Engineer: A lone tryptophan sits among the many acidic residues of this helical site on EsaG, a type VII secretion system protein from Staphylococcus aureus.

The target sequence is: MTFEEKLSKIYNEIANEISSMIPVEWEKVYTMAYIDDGGGEVFFNYTKPGSDDLNYYTNIPKEYNISVQVFDDLWMDLYDLFEELRDLFKEEDLEPWTSCEFDFTREGELKVSFDYIDWINSEFGQIGRQNYYKYRKFGILPETEYEINKVKEIEQYIKELEE

The starting nanobody, numbered sequentially along its chain, is: ELQLVESGGGLVQAGGSLTVSCAASGFTFSKKRMGWSRQAPGKERELVAGISRNDITEYADTVKGRFTISRDNAKNTLYLQMNSLKPEDTAMYYCARRSFDSWDRSPGWYWGQGTQVTVSG

The predicted pose of the binder on its target:
């Protein structure tokens, strides 16, 4: 298989895995992964038909009475697919990405973006990174002044890397 | 009833070869990252080989080039071909299925009961 064919296969597997984790009709899915050689995180928000309200993936087990262990096993499969996507870059002698934005719609539209910022070894922890993502993506700021300042620090850090 | 049943262990001379296998049931085998771990007396368990659902493999440095992991999704079976065996490879070998430890909120492995591999000489 070519690199593009392998990439497309993994993209389809990721979309199918997330779809299987959402037990109701959905319209849009917004997924982010932050991964390096030491591990990382994957999270997503989805919308329901006719609404722009974001539904965070961790609320699914409680809202729909799904076992937390069952849901976490599905999440592990999703995380492993993003690891496999990263491994594909290494096999092709490409620089492995450090974050991946994976957005898709019910109609089959797909947008995938990568960056190479060293998020995991930065001074910006998991909460700060998620707050920055929500701000950049949806214009949503966190509640406290401390958290808002952390988002601004990340924004400035990224601008300085771009020079 | 998730089960991982290892077989094929035994006594082998240094420099020899052995294949261990793992029969899996109670889950969708083809969707899971699988692996082999080992534990020698007095040592911590270590993952020696892993294989993704799409046959992407990884190996510990101590076994790379000597061990080959493979899977047969039609038979729900995982294999480890071990060549050029050394006394240091003596351990209990465990089939491993990828899991998430909800207690620690961390990736982990579910292990079988293991099969003993003993390398003499």
């Amino acid at each position: 298989m070519t690199f593009e064919e392998k990439l497309s296969k993994i993209y389809n597997e990721i979309a199918n895995e997330i779809s299987s984790m959402i037990p109701v009709e959905w319209e849009k899915v917004y997924t982010m992964a932050y991964i390096d050689d030491g591990g990382g995180e994957v999270f997503f928000n989805y919308t329901k038909p006719g609404s722009d309200d974001l539904n965070y993936y961790t609320n699914i087990p409680k809202e729909y009475n799904i076992s937390v262990q069952v849901f976490d096993d599905l999440w592990m499969d999703l995380y492993d697919l993003f690891e496999e996507l990263r491994d594909l870059f290494k096999e092709e002698d490409l620089e492995p990405w450090t974050s991946c934005e994976f957005d898709f719609t019910r109609e089959g539209e797909l947008k995938v973006s990568f960056d190479y910022i060293d998020w995991i070894n930065s001074e910006f922890g998991q909460i700060g990174r998620q707050n920055y993502y929500k701000y950049r993506k949806f214009g949503i700021l966190p509640e406290t002044e401390y958290e808002i300042n952390k988002v601004k620090e990340i924004e400035q850090y990224i601008k300085e890397l771009e020079e | 009833e998730l089960q991982l049943v290892e077989s094929g262990g035994g006594l082998v001379q240094a420099g020899g070869s052995l294949t261990v296998s793992c029969a899996a049931s109670g889950f969708t085998f083809s969707k899971k990252r699988m692996g082999w771990s080992r534990q020698a007396p007095g040592k911590e368990r270590e993952l020696v080989a892993g294989i993704s659902r799409n046959d992407i493999t990884e190996y510990a440095d101590t076994v790379k080039g000597r061990f080959t992991i493979s899977r047969d999704n039609a038979k729900n079976t995982l294999y480890l071909q071990m060549n050029s065996l050394k006394p240091e490879d003596t351990a209990m070998y465990y089939c491993a299925r990828r899991s998430f430890d909800s207690w620690d909120r961390s990736p982990g492995w579910y292990w079988g009961q293991g099969t003993q591999v003993t390398v003499s000489g």

Analyst: Every structure and outcome here is predicted, with no experimental check. Each round mutates the template, meaning the best binder so far.

Engineer: For binding, are F to E at position 100 and S to L at position 102 an improvement or a regression?

Analyst: A predicted regression. In CDR3, binder F100 rests against target D72, W75 and M76. E100 keeps the last two but brings a negative charge near D72, probably causing repulsion. L102 loses serine's hydrogen bonds to target Q69 and D72, and binder R105 loses its salt bridge to D72.

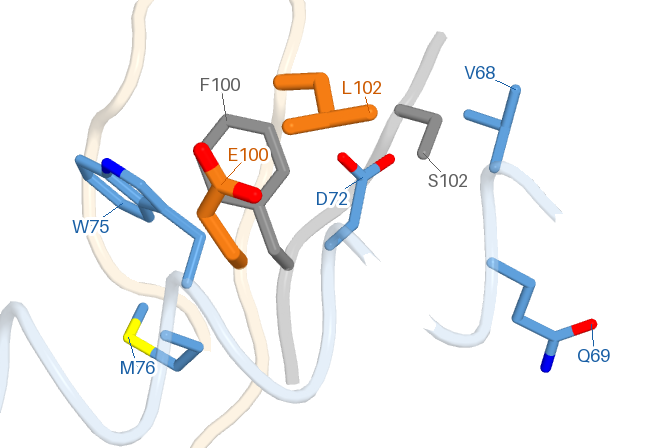
F to E at position 100 and S to L at position 102, old side chains gray and new orange, with target Q69, D72, W75 and M76 in blue. These views use one predicted model apiece and draw its polar contacts as dashes; the text counts only contacts that most of the models share.

Engineer: Are K to Y at position 32, I to N at position 56 and S to Q at position 102 likely to hurt the interaction?

Analyst: Yes, predicted binding suffers badly. Tyrosine cannot replace binder K32's salt bridge to target D77, which may matter, but the variant's placement is too uncertain to interpret.

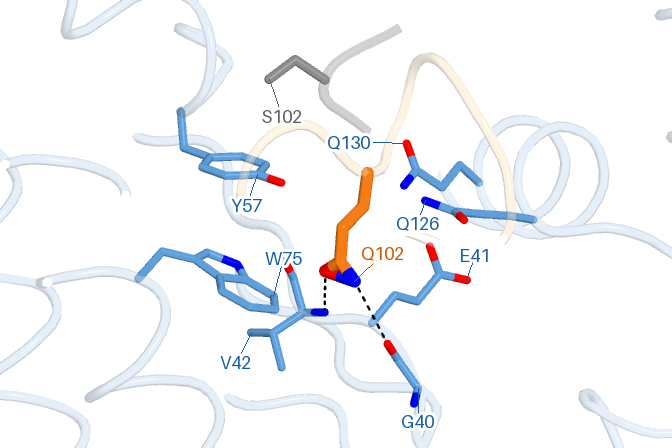
S to Q at position 102, with the old binder overlaid on the new pose, near target E41, Y57 and W75.

Engineer: What are F to T at position 100, S to R at position 102 and P to L at position 107 likely to do to binding?

Analyst: They are expected to diminish it. Binder L107 adds contact with target Y79, but the smaller T100 loses target W75, and R102 trades hydrogen bonds for a glancing touch. Those losses may outweigh the gain.

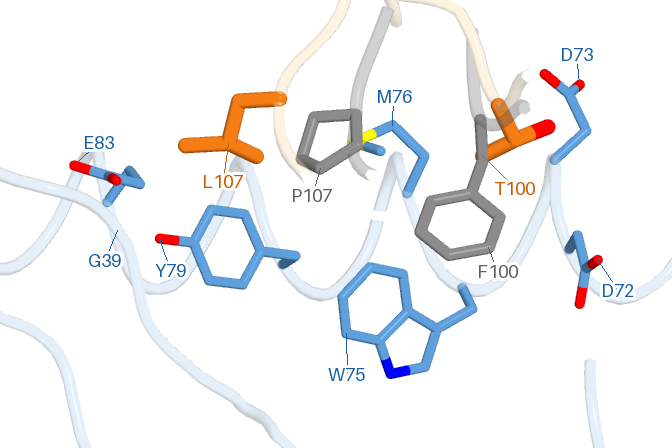
F to T at position 100 and P to L at position 107, with target W75, M76 and Y79.

Engineer: Is binding worse with R to S at position 98 and S to W at position 99?

Analyst: Yes, far worse in the prediction, with no reliable pose. Binder R98 lies against target M76 and pairs with D80. Serine lacks that reach and charge, and tryptophan may crowd the loop.

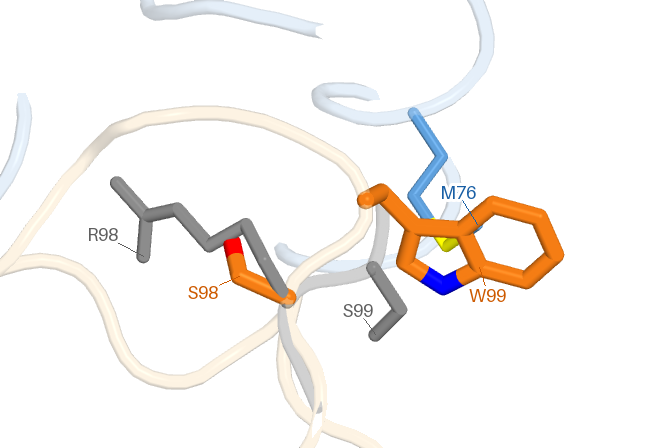
R to S at position 98 and S to W at position 99, old binder overlaid on the new pose, beside target M76.

Engineer: Will R to Y at position 53 and S to F at position 99 let the binder engage more strongly?

Analyst: No, much less strongly, as modelled. Neutral tyrosine cannot keep binder R53's salt bridge to target E13. With the pose uncertain, either mutation could be responsible.

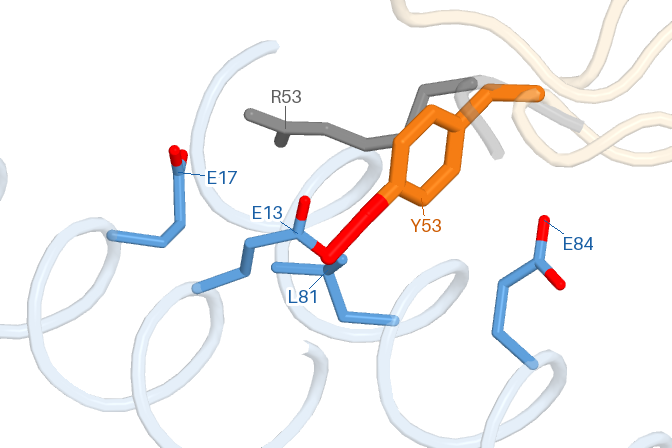
R to Y at position 53, with target E13 and L81.

Engineer: Are I to L at position 56 and S to Q at position 99 an improvement or a regression?

Analyst: A large predicted improvement, and both enter the template. Binder L56 meets target E84 and D87 as isoleucine does, while Q99 only grazes target M76. Binder P107 gains target Y79, and binder S102 loses its hydrogen bonds. These contacts don't explain so large a gain.

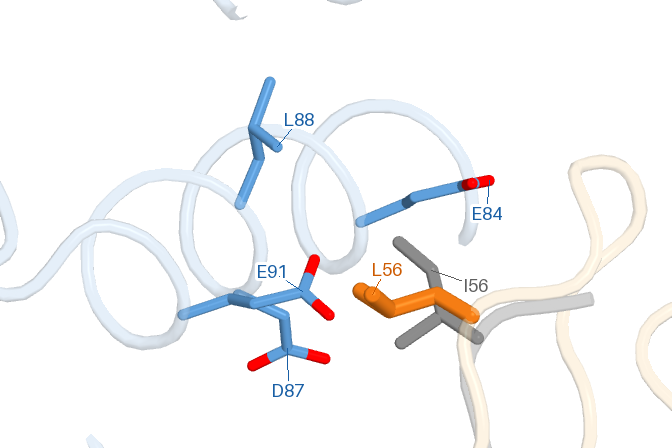
I to L at position 56, with target E84, D87 and L88.

Engineer: Would R to H at position 33, F to N at position 100 and P to E at position 107 hurt the interaction?

Analyst: Yes, severely, by prediction, and no dependable pose emerges. Plausible causes are losing binder R33's salt bridge to target D80 and putting polar groups where F100 and P107 cover target M76.

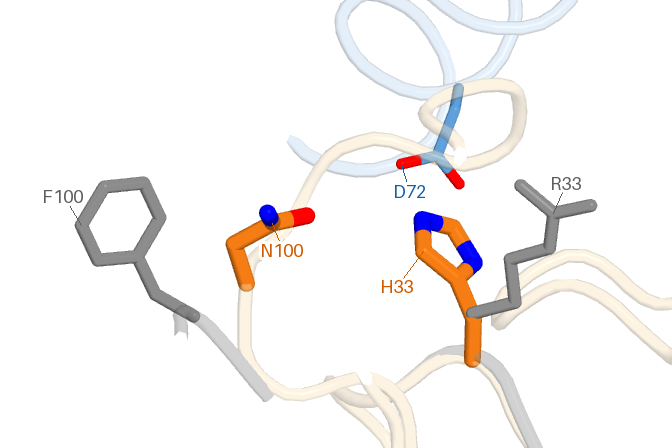
R to H at position 33 and F to N at position 100, old binder overlaid on the new pose, with target D72.

Engineer: What should L to I at position 56 and F to L at position 100 do to binding?

Analyst: Likely nothing, as computed, so the template stays. Binder I56 keeps target E84 but loses D87. L100 retains target D72, W75 and M76, suggesting that this patch doesn't require an aromatic ring.

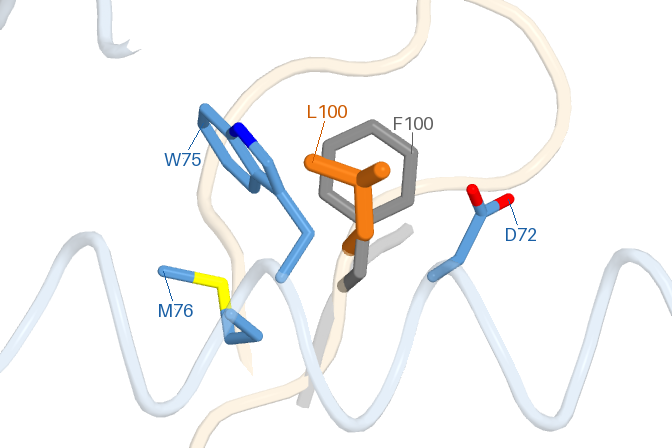
F to L at position 100, with target D72, W75 and M76.

Engineer: Is the variant with R to N at position 33 and Q to L at position 99 worse at binding?

Analyst: Yes, it is predicted to be far worse and cannot be placed reliably. Again the positive charge facing target D80 disappears, though losing binder Q99 may also matter.

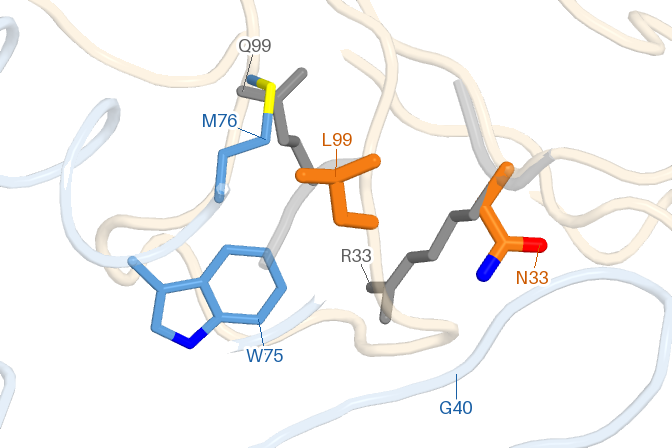
R to N at position 33 and Q to L at position 99, old binder overlaid on the new pose, with target W75 and M76.

Engineer: Will S to E at position 52 and P to F at position 107 strengthen engagement?

Analyst: No, expected binding is much weaker, and the pose is unresolved. Binder S52 hydrogen bonds to target E84, which would probably repel glutamate. Phenylalanine may also disturb a loop shaped by proline.

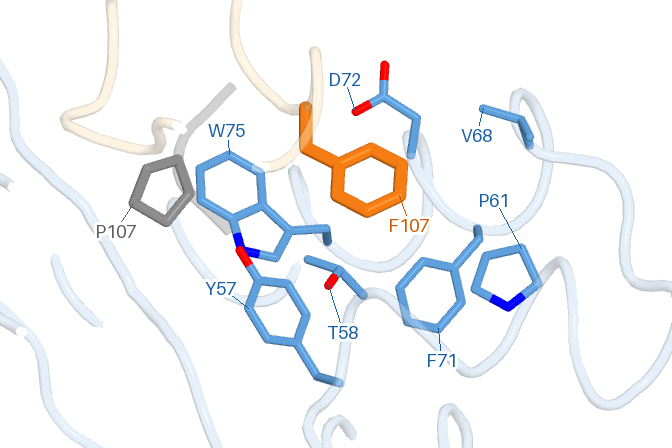
P to F at position 107, old binder overlaid on the new pose, near target Y57, F71 and W75.

Engineer: Do S to H at position 52 and L to R at position 56 make an improvement or a regression?

Analyst: A large computed regression. Binder H52 keeps the hydrogen bond to target E84, and R56 pairs with target E91 but approaches the positive K6 there. Binder N54 loses its hydrogen bonds to target K9 and E13, perhaps displaced by its larger neighbours.

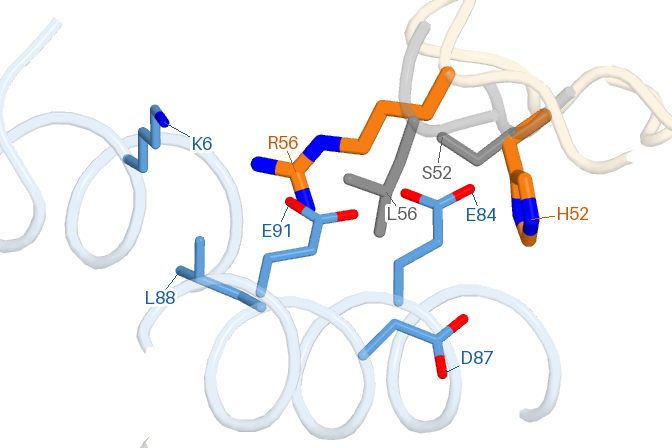
S to H at position 52 and L to R at position 56, with target K6, E84 and E91.

Engineer: Are N to G at position 54, L to I at position 56 and G to H at position 108 likely to hurt?

Analyst: Yes, modelled binding falls sharply. Binder N54 hydrogen bonds to target K9, E13 and E84, whereas glycine offers only a backbone bond to E84. Binder S52 also loses its bond, I56 slides toward target L88, and H108 makes no lasting contact.

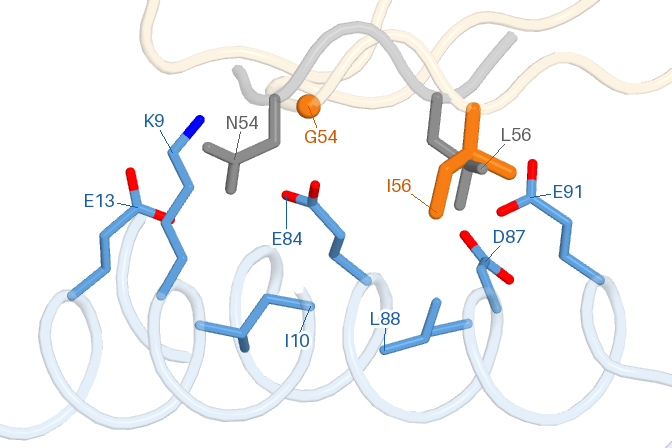
N to G at position 54 and L to I at position 56, with target K9, E13 and E84.

Engineer: What are T to I at position 28, F to L at position 100 and S to R at position 106 likely to do?

Analyst: Enhance predicted binding, and all three join the template. Binder L100 keeps phenylalanine's partners, and R53 settles against target E13. Positions 28 and 106 have no persistent target contact before or after, so the cause is unclear.

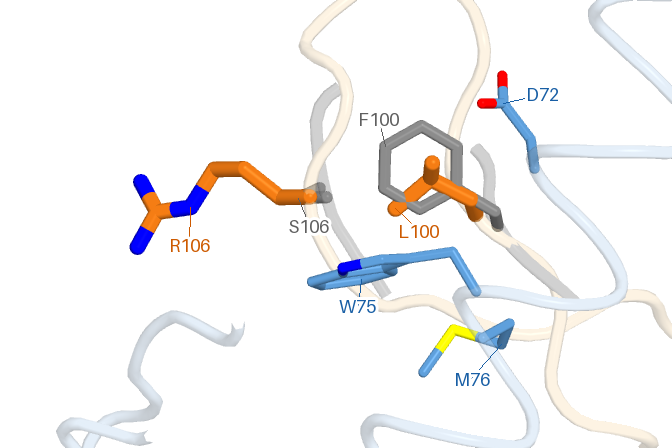
F to L at position 100 and S to R at position 106, with target D72, W75 and M76.

Engineer: On this template, is binding worse with N to G at position 54 and L to I at position 56?

Analyst: Yes, far worse, as predicted. Binder I56 trades target E91 for E84 and L88, while G54 bonds only to E84. Binder S52 loses its hydrogen bond and R53 its salt bridge, suggesting that asparagine helps organize CDR2.

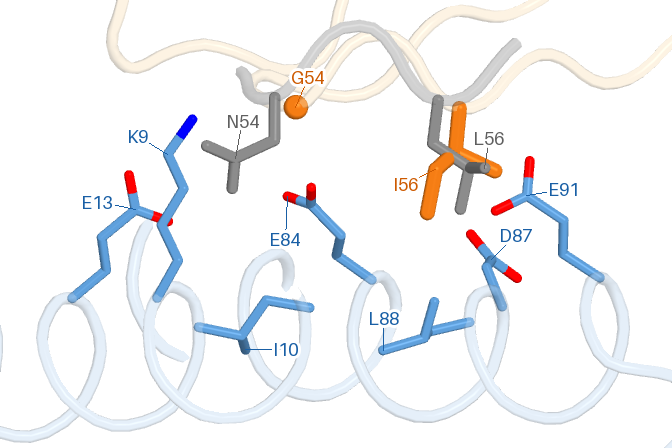
N to G at position 54 and L to I at position 56, with target E13, E84 and L88.

Engineer: Will R to K at position 33 and W to D at position 103 let the binder engage more strongly?

Analyst: Yes, slightly more strongly in the prediction, so both are kept. Binder K33 still touches target D80, but its salt bridge moves to E83, which binder R98 now also reaches. That may help; position 103 has no stable contact either way.

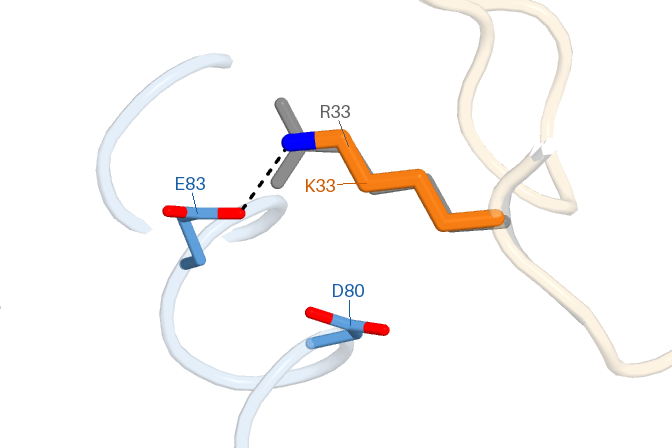
R to K at position 33, with target D80 and E83.

Engineer: Are Q to S at position 99 and P to V at position 107 an improvement or a regression?

Analyst: A large predicted regression. Binder S99 still only brushes target M76, while V107 adds target W75 and a backbone hydrogen bond to G40. However, the binder shifts, and its K32 trades salt bridges with target D73 and D77 for one with D80, possibly a poor exchange.

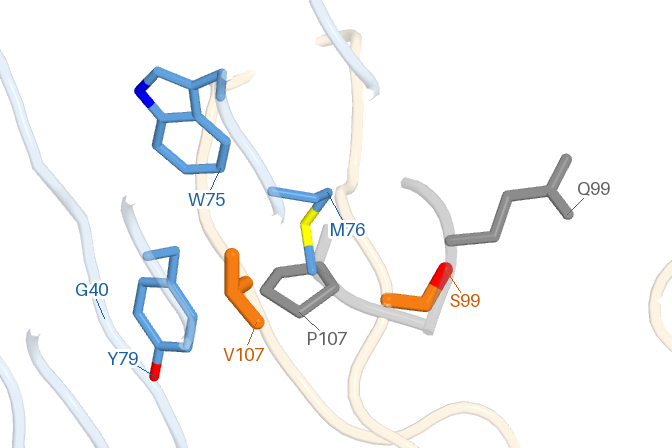
Q to S at position 99 and P to V at position 107, with target G40, W75, M76 and Y79.

Engineer: Which design is best overall?

Analyst: The template carrying I28, K33, L56, Q99, L100, D103 and R106, which is predicted to bind far better than the start.

Its sequence is: ELQLVESGGGLVQAGGSLTVSCAASGFIFSKKKMGWSRQAPGKERELVAGISRNDLTEYADTVKGRFTISRDNAKNTLYLQMNSLKPEDTAMYYCARRQLDSDDRRPGWYWGQGTQVTVSG

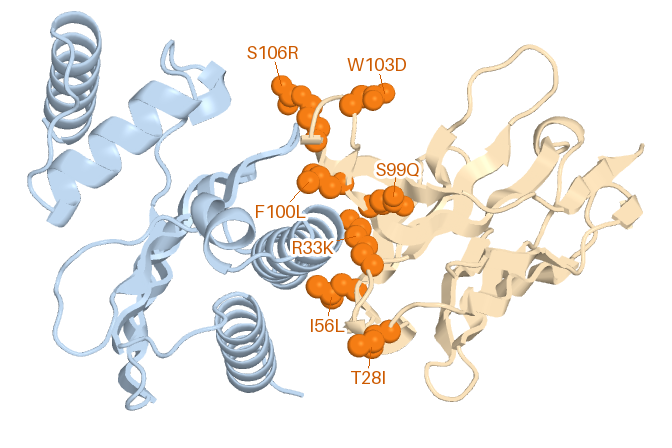
The final complex, target pale blue and binder pale orange, with side chains that differ from the start as orange spheres.

Engineer: What does this target want from a binder?

Analyst: The predictions favor positive side chains facing its acidic helices. Naming the binder residue first, K32 pairs with D73 and D77, K33 with E83, R53 with E13, R97 with D73, R98 with D80 and E83, and R105 with D72.

They also favor compact hydrogen bonding residues, binder S52 and N54, around target E84, with an aliphatic side chain at position 56. Target W75, M76 and Y79 suit nonpolar cover from leucine or phenylalanine at binder position 100 and proline at 107. Glutamine at 99 accompanies the best designs, though its contacts don't show why.

Because the mutations come in groups, the cautions are inferences: avoid removing the paired positive charges, putting polar residues at 100, enlarging 52, or replacing N54 or P107.